Interviewer: The target is a bacterial anticodon-binding domain-containing protein.

Its sequence is: MLAFLCDAYDEEPDKDEIRVLLHFHPSLAPYKAAVLPLSRREPLVKMAKDVYDELRKCWMVSYDDAQSVGRRYRRQDEIGTPFCITVDFQSLEDNQVTIRERDSMNQIRIPIAELQKTLTAKLAGEDLFILPPGGQVWKVEKEV

The starting binder is: RRSLKAQVYELQYEMSQVDVPDDMLDELYEAAKIVNNPDATDDDRARVRAALDRLRRRLPELR

Computed backbone of the complex, before any changes:
């Protein structure tokens, strides 16, 4: 355990800050994903908890609605969570969520209906930018 | 040429990247409800444009 933590630990510059992360292989990560509503408004929290309840049937998944999404990403990076799933105001209309990949910080946006299948493939090592039907590239931070 | 709906969701994306106060998220949510309302009037759309301008002015101050 300790040797894996020392090997996984990393610090990266991110704009004006230092990003601390654990580069866990998904099989070693304590949480496989975290579910994050954009804000604590009732419609977002309800949808985010529904997503959380479905995903935690399959994996260890955390739920975090505290502070900005960016600070929540950093908390998950620090404990090695490979993927964060964000439910935002647009989700209420299009039934889609974003998936952020820990190491690259890249993001895709996909239908909730494709989420379990997509996350299964990504946890198994599939490239983030291989998209399910209705998915799209959302943010490119690092070109891999 | 971008629609008001597209502008609202572009701003949502930008705001999700920083630590924004709850009043800004509430203002964005109200704008999102208007752009998805098929009965929205021209006055409603003008209020959304004003809200987007206010939010865009505040956003750089939070970095």
């Amino acid at each position: 355990m300790l040797a894996f933590l020392c090997d996984a630990y990393d610090e990266e510059p991110d704009k004006d800050e230092i990003r601390v992360l654990l580069h866990f292989h998904p099989s070693l990560a304590p949480y496989k994903a975290a579910v994050l509503p954009l804000s604590r408004r009732e419609p977002l929290v309800k949808m985010a908890k529904d997503v959380y309840d479905e995903l935690r049937k399959c994996w260890m998944v955390s739920y975090d609605d505290a502070q900005s999404v960016g600070r929540r990403y950093r908390r998950q990076d620090e404990i090695g969570t490979p993927f964060c799933i964000t439910v935002d105001f647009q989700s209420l209309e299009d039934n889609q969520v974003t998936i952020r990949e820990r190491d690259s910080m890249n993001q895709i946006r996909i239908p909730i209906a494709e989420l379990q299948k997509t996350l299964t493939a990504k946890l198994a090592g599939e490239d983030l930018f291989i998209l399910p039907p209705g998915g799209q590239v959302w943010k490119v931070e690092k070109e891999v | 040429r971008r629609s008001l709906k597209a502008q609202v969701y572009e701003l949502q994306y930008e705001m999700s990247q920083v630590d924004v106060p709850d009043d800004m998220l509430d203002e964005l949510y109200e704008a999102a409800k208007i752009v998805n309302n098929p009965d929205a009037t021209d006055d409603d759309r003008a209020r959304v444009r004003a809200a987007l301008d206010r939010l865009r002015r505040r956003l750089p101050e939070l970095r």

Every structure and every effect on binding discussed here is computed, not measured.

What do the binder edits Y9N, D26Y and L28M do together?

Designer: They are predicted to be severely damaging. In the starting binder, Tyr9 on helix 1 rests against target Gln90, while on helix 2 Asp26 forms a salt bridge with target Arg41 and Leu28 meets target Phe89. The mutant has no reliable placement. Losing a ring and a charge may matter, but no single edit can be blamed.

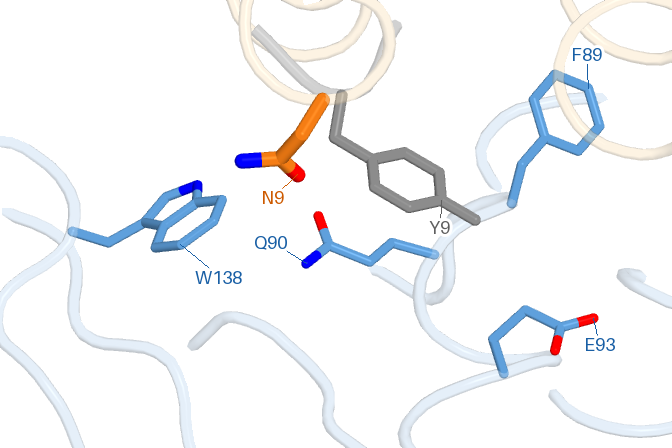
Y9N, overlaid on the earlier design's pose near target Gln90 and Glu93, with the old side chain gray, the new one orange and target residues blue. Throughout, dashed lines are the polar contacts of just the one model drawn; the text counts only contacts that most of the models share.

Interviewer: What about S16F with D26E?

Designer: That pair is predicted to be damaging. Binder Ser16, on helix 1, only grazes target Leu38, Val69 and Gly70. Phenylalanine might crowd that spot, and glutamate keeps the charge facing target Arg41 but changes its reach. With the pose uncertain, both explanations are guesses.

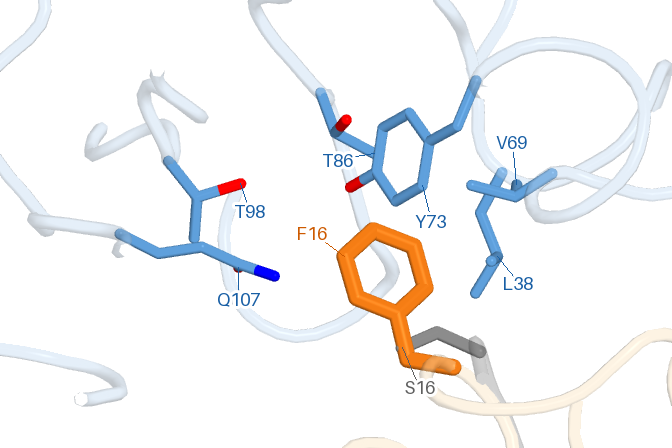
S16F, with target Leu38, Val69 and Tyr73.

Interviewer: And Y9E, L25I and D26N?

Designer: These are also predicted to be damaging. They remove the ring against target Gln90, reshape a helix 2 side chain that brushes target Leu38, Ser39 and Phe89, and neutralize the partner of target Arg41. The new contacts cannot be established.

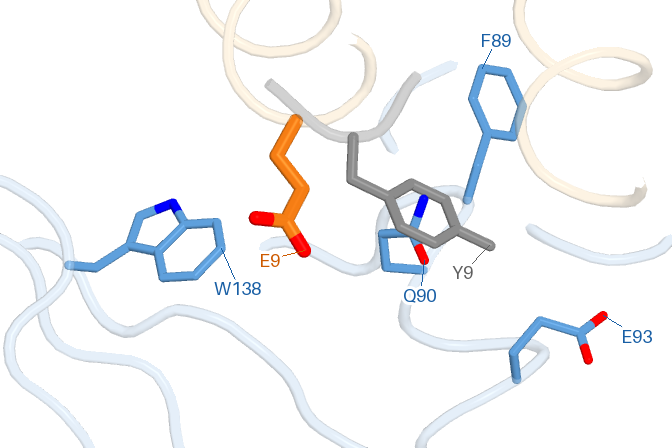
Y9E, with target Phe89, Gln90 and Glu93.

Interviewer: How do Y9A, L28P and E30D fare?

Designer: The prediction is strongly damaging, with no dependable pose. The side chains lying against target Gln90 and Phe89 are replaced, whereas binder Glu30 hardly reaches target Arg41 to begin with. Proline lacks a backbone hydrogen-bond donor, so it may also distort helix 2.

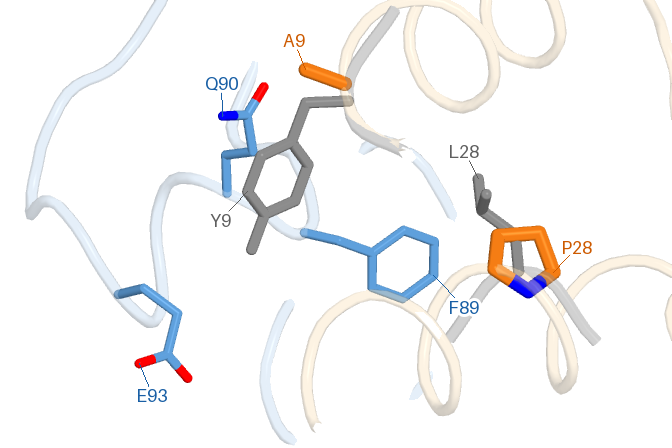
Y9A and L28P, with target Phe89, Gln90 and Glu93.

Interviewer: What does Q17R do alone?

Designer: It is predicted to be damaging. Binder Gln17, on helix 1, hydrogen-bonds to target Lys139, while arginine merely skims target Ser68. A neutral amide can accept a bond from lysine, and another positive charge probably makes a poor substitute.

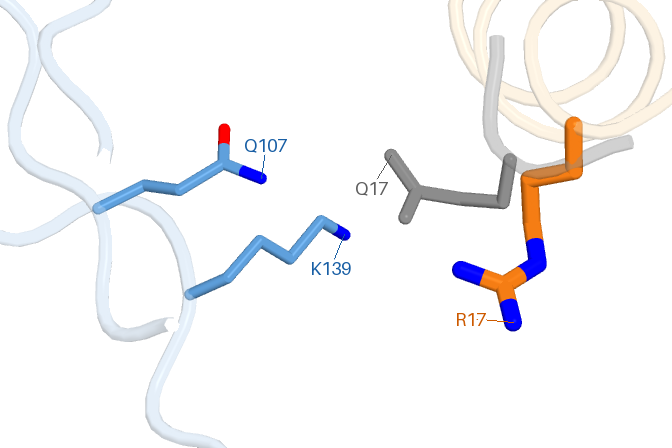
Q17R, with target Gln107 and Lys139.

Interviewer: What about L25N, Y29F and N36K?

Designer: This helix 2 combination is predicted to be damaging. Binder Leu25 becomes polar, Tyr29 loses its hydroxyl beside target Arg41 and Phe89, and Asn36 turns positive beside target Glu93. That charge pairing looks reasonable, but without a trustworthy pose the result stays unexplained.

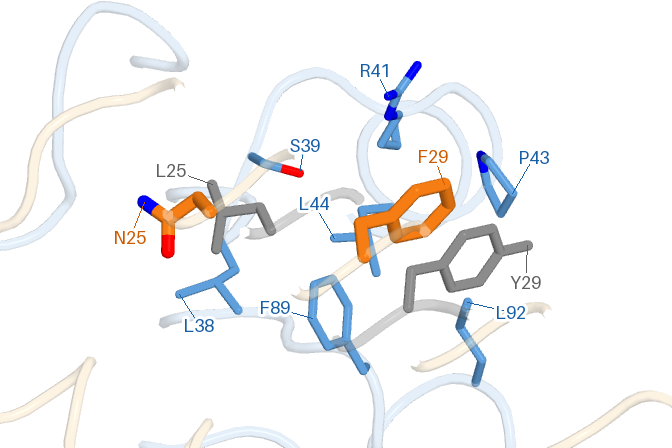
Y29F and L25N, with target Leu38, Ser39, Arg41 and Phe89.

Interviewer: And Q12L, S16P and E30Q?

Designer: They are predicted to be highly damaging, and the placement is unresolved. Binder Gln12, on helix 1, lies against target Leu38, Asp88 and Phe89, hydrogen-bonding to Asp88 and the Phe89 backbone. Leucine's side chain can make neither bond, and proline may disturb the same helix.

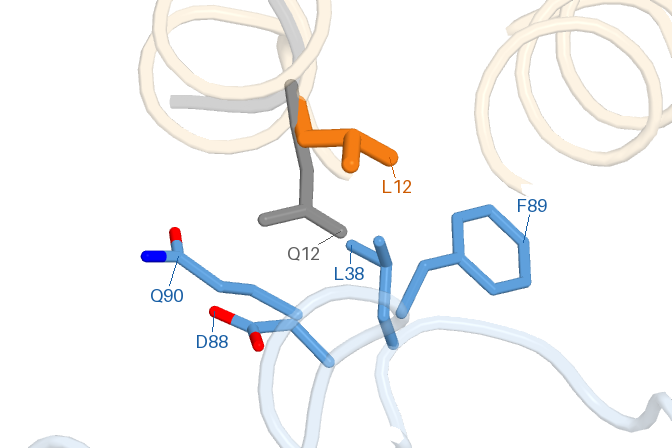
Q12L, overlaid on the earlier design's pose, with target Leu38, Asp88 and Phe89.

Interviewer: What happens with just Q12D?

Designer: That too is predicted to be severely damaging, so the starting binder remains the working design. No clear pose emerges, but aspartate lacks the amide's hydrogen-bond donor and would probably repel target Asp88.

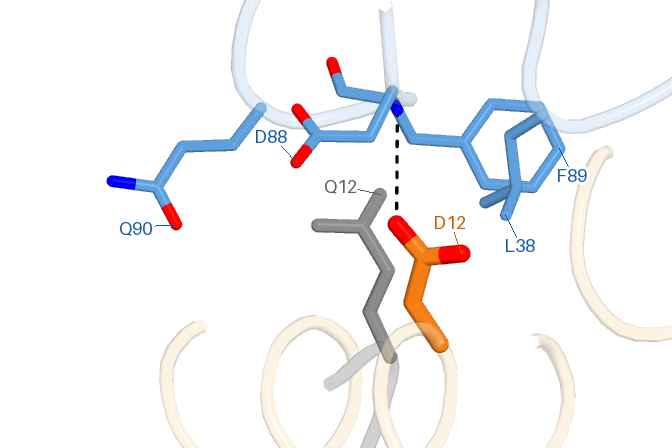
Q12D, with target Leu38, Asp88 and Phe89.

Interviewer: How about Q12N with D22E?

Designer: This mutant is predicted to be strongly advantageous and becomes the working design. Binder Asn12 keeps the bonds to target Asp88 and the Phe89 backbone, though it stops packing against Leu38 and Phe89. On helix 2, binder Glu22 reaches a salt bridge with target Arg40, where aspartate has no lasting contact.

Elsewhere, binder Tyr13 gains a bond to the target's Trp138 backbone, binder Ser16 settles against target Leu38, and binder Gln17 bonds to target Gln107, while binder Asp19 loses its packing against target Arg71. The shorter amide may let helix 1 seat better, although this mutant cannot separate the two edits.

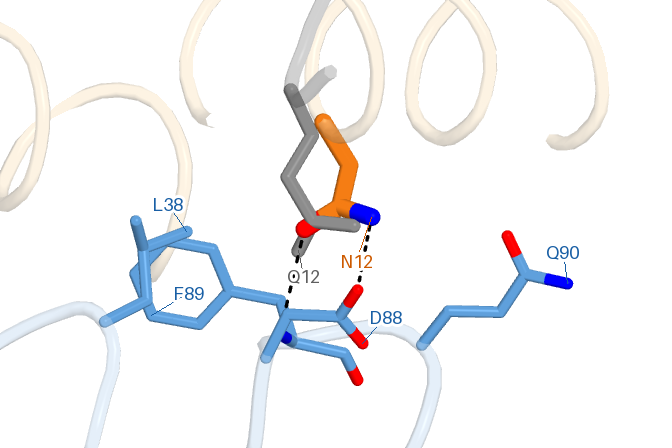
Q12N, with target Leu38, Asp88 and Phe89.

Interviewer: What does A32V do from there?

Designer: It is predicted to be advantageous, and it is carried forward. Binder Ala32, on helix 2, has no consistent contact, whereas valine reaches target Phe89. The added hydrophobic bulk plausibly covers that ring better, even though binder Leu25 gives up its contact there. Binder Asp19 also gains a bond to the target's Arg71 backbone.

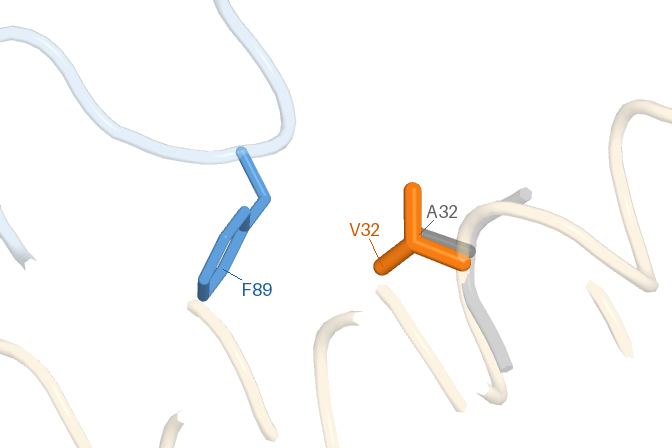
A32V, with target Phe89.

Interviewer: And N12Q, V20A and L25F?

Designer: Together they are predicted to be very damaging. Binder Gln12 keeps both hydrogen bonds and regains packing against target Leu38 and Phe89, and binder Phe25 also reaches Phe89. Loop position 20 grazes target Ser68 either way. However, binder Gln17 loses target Gln107, and binder Asp19 loses the backbone of target Gly70 and Arg71. Extra local packing may come at the expense of bonds elsewhere.

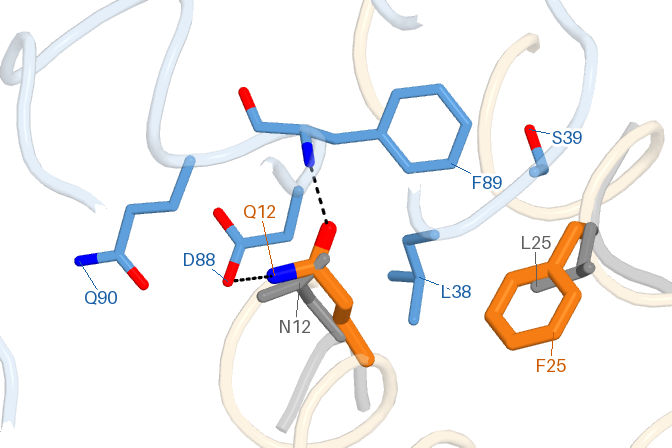
N12Q and L25F, with target Leu38, Ser39, Asp88 and Phe89.

Interviewer: What if N12Q comes with D43A and E61P?

Designer: The predicted effect is damaging. Neither helix 3 position, 43 or 61, engages the target before or after. Binder Gln12 adds contact with target Leu38, but binder Gln17 lets go of target Lys139, and binder Asp19 trades packing against target Ser68 for a salt bridge with Arg71.

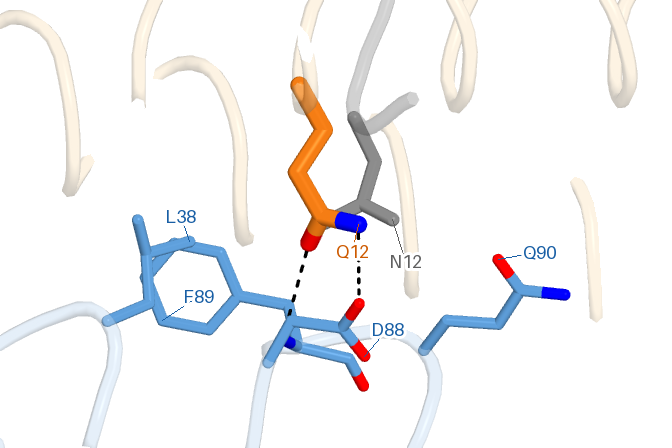
N12Q, with target Leu38, Asp88 and Phe89.

Interviewer: What about V20A, Y29W and A31S?

Designer: These are predicted to be advantageous, and all three join the working design. Binder Trp29 keeps the tyrosine's contacts with target Arg41, Pro43 and Phe89 and extends to Leu92. Binder Ala20 still only brushes target Ser68, and position 31 on helix 2 stays out of contact. A larger ring on a mostly hydrophobic patch is the likeliest explanation, though it is not isolated.

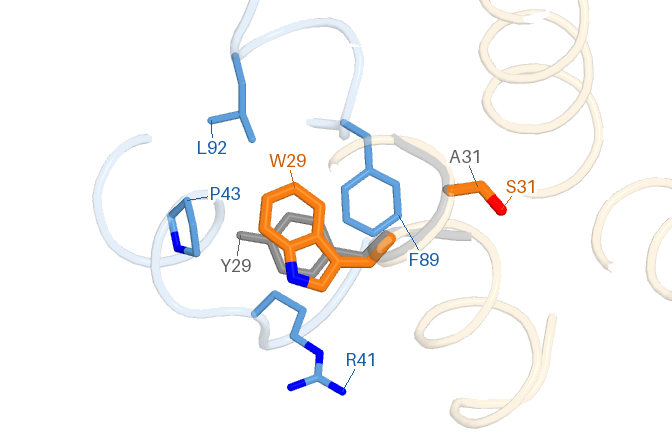
Y29W and A31S, with target Arg41, Pro43, Phe89 and Leu92.

Interviewer: How do N12Q and A20V fare?

Designer: They are predicted to be strongly damaging. Binder position 20 keeps its faint contact with target Ser68. Binder Gln12 adds packing and a bond to the target's Gln90 backbone, yet binder Gln17 loses target Gln107 and binder Leu25 loses target Ser39.

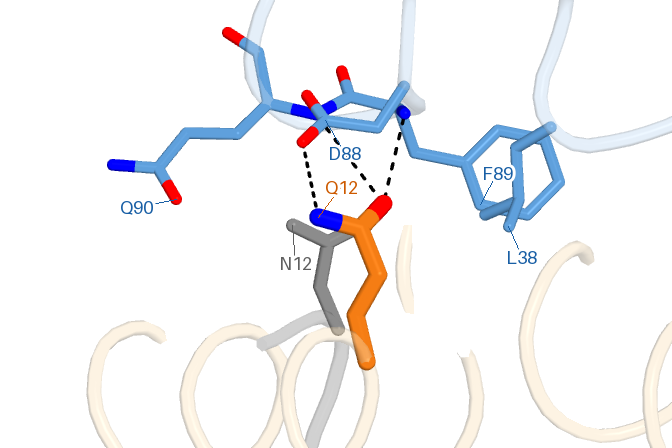
N12Q, with target Asp88, Phe89 and Gln90.

Interviewer: And N12Q, W29Y and D43A?

Designer: Severely damaging is the prediction here too. Binder Gln12 again reaches the target's Gln90 backbone, and position 43 remains uninvolved. The smaller ring at 29 gives up target Pro43 and Leu92, and the bonds to target Gln107 and the Gly70 backbone disappear. New contacts with target Lys139 and Arg71 apparently do not compensate.

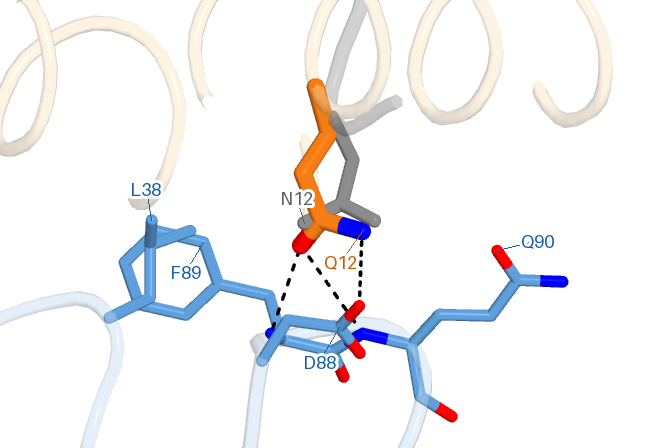
N12Q, with target Leu38, Asp88 and Gln90.

Interviewer: What does N12Q do by itself?

Designer: It is predicted to be highly damaging, which isolates the preference for asparagine. Glutamine retains both hydrogen bonds and adds packing against target Leu38 and Phe89, so the contacts do not explain the result. Perhaps its extra methylene makes those bonds harder to form without strain.

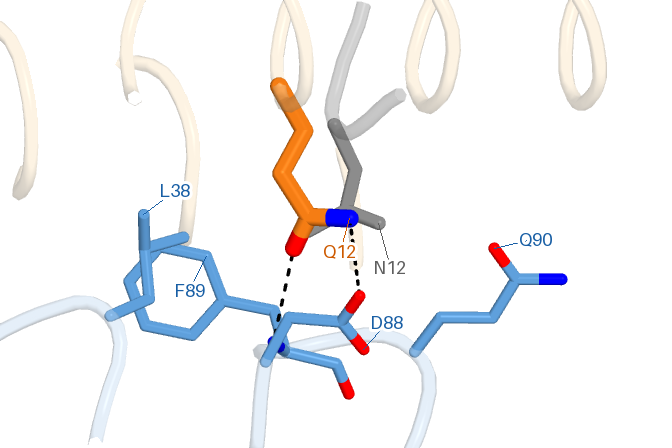
N12Q, with target Leu38, Asp88, Phe89 and Gln90.

Interviewer: What about Y9W, Q17Y and D19L?

Designer: They are predicted to be very damaging, and the binder shifts. Its Trp9 touches target Gln90, Gln136 and Trp138 but lacks the tyrosine's bond to Glu93. Binder Tyr17 leaves target Gln107 and Lys139 for Gly70 and Tyr73.

In the loop, binder Asp19 bonds to target Ser68 and the Gly70 and Arg71 backbone and pairs with Arg74, whereas leucine only leans on target Gln67. Bonds to the target's Phe89 and Trp138 backbone also go. Despite some new bonds, dismantling this polar network probably costs too much.

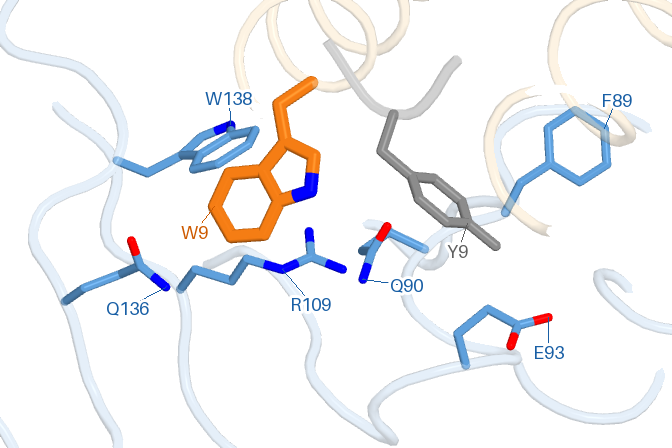
Y9W, with target Gln90, Glu93, Gln136 and Trp138.

Interviewer: And N12Q, M15V and Q17G?

Designer: This mutant is predicted to be strongly damaging, again with a displaced pose. Binder Gln12 lacks the bond to target Asp88, glycine cannot hold target Gln107 or Lys139, and binder Tyr13 leaves target Trp138. Binder position 15 has no stable contact either way, though valine and glycine may both weaken helix 1.

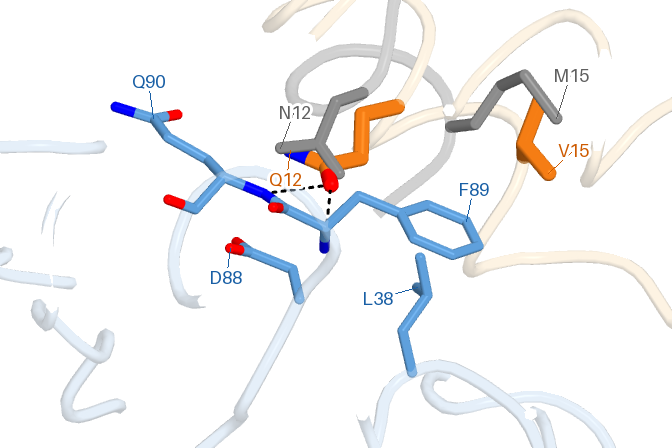
N12Q and M15V, with target Leu38, Asp88 and Phe89.

Interviewer: Which design comes out best overall?

Designer: The one carrying Q12N, V20A, D22E, Y29W, A31S and A32V. That set is predicted to be strongly advantageous over the start, with a confidently modelled interface.

Its sequence is: RRSLKAQVYELNYEMSQVDAPEDMLDELWESVKIVNNPDATDDDRARVRAALDRLRRRLPELR

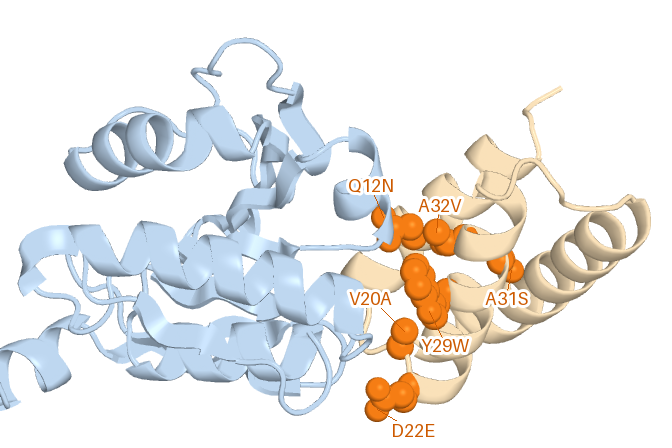
The whole final complex, with the target pale blue, the binder pale orange and side chains that differ from the start as orange spheres.

Interviewer: What does this target want from a binder?

Designer: On helix 1, the predictions favor a short, neutral amide, Asn12, bonding to target Asp88 and the Phe89 backbone, and Gln17 bridging target Gln107 and Lys139. Binder Tyr9 and Tyr13 supply rings and hydrogen bonds at target Glu93 and Trp138 respectively, and the small binder Ser16 fits against target Leu38.

On helix 2, they favor hydrophobic cover, with binder Leu28, Trp29 and Val32 around target Phe89, and binder Leu25 against target Leu38. Binder Asp19, Asp26 and Lys5 complement target Arg74, Arg41 and Glu93, though none is tested alone.

They disfavor aspartate or glutamine at binder position 12 and arginine at 17. Less certainly, because the edits come in groups, they argue against proline within the two contacting helices and against removing the acids at 19 and 26.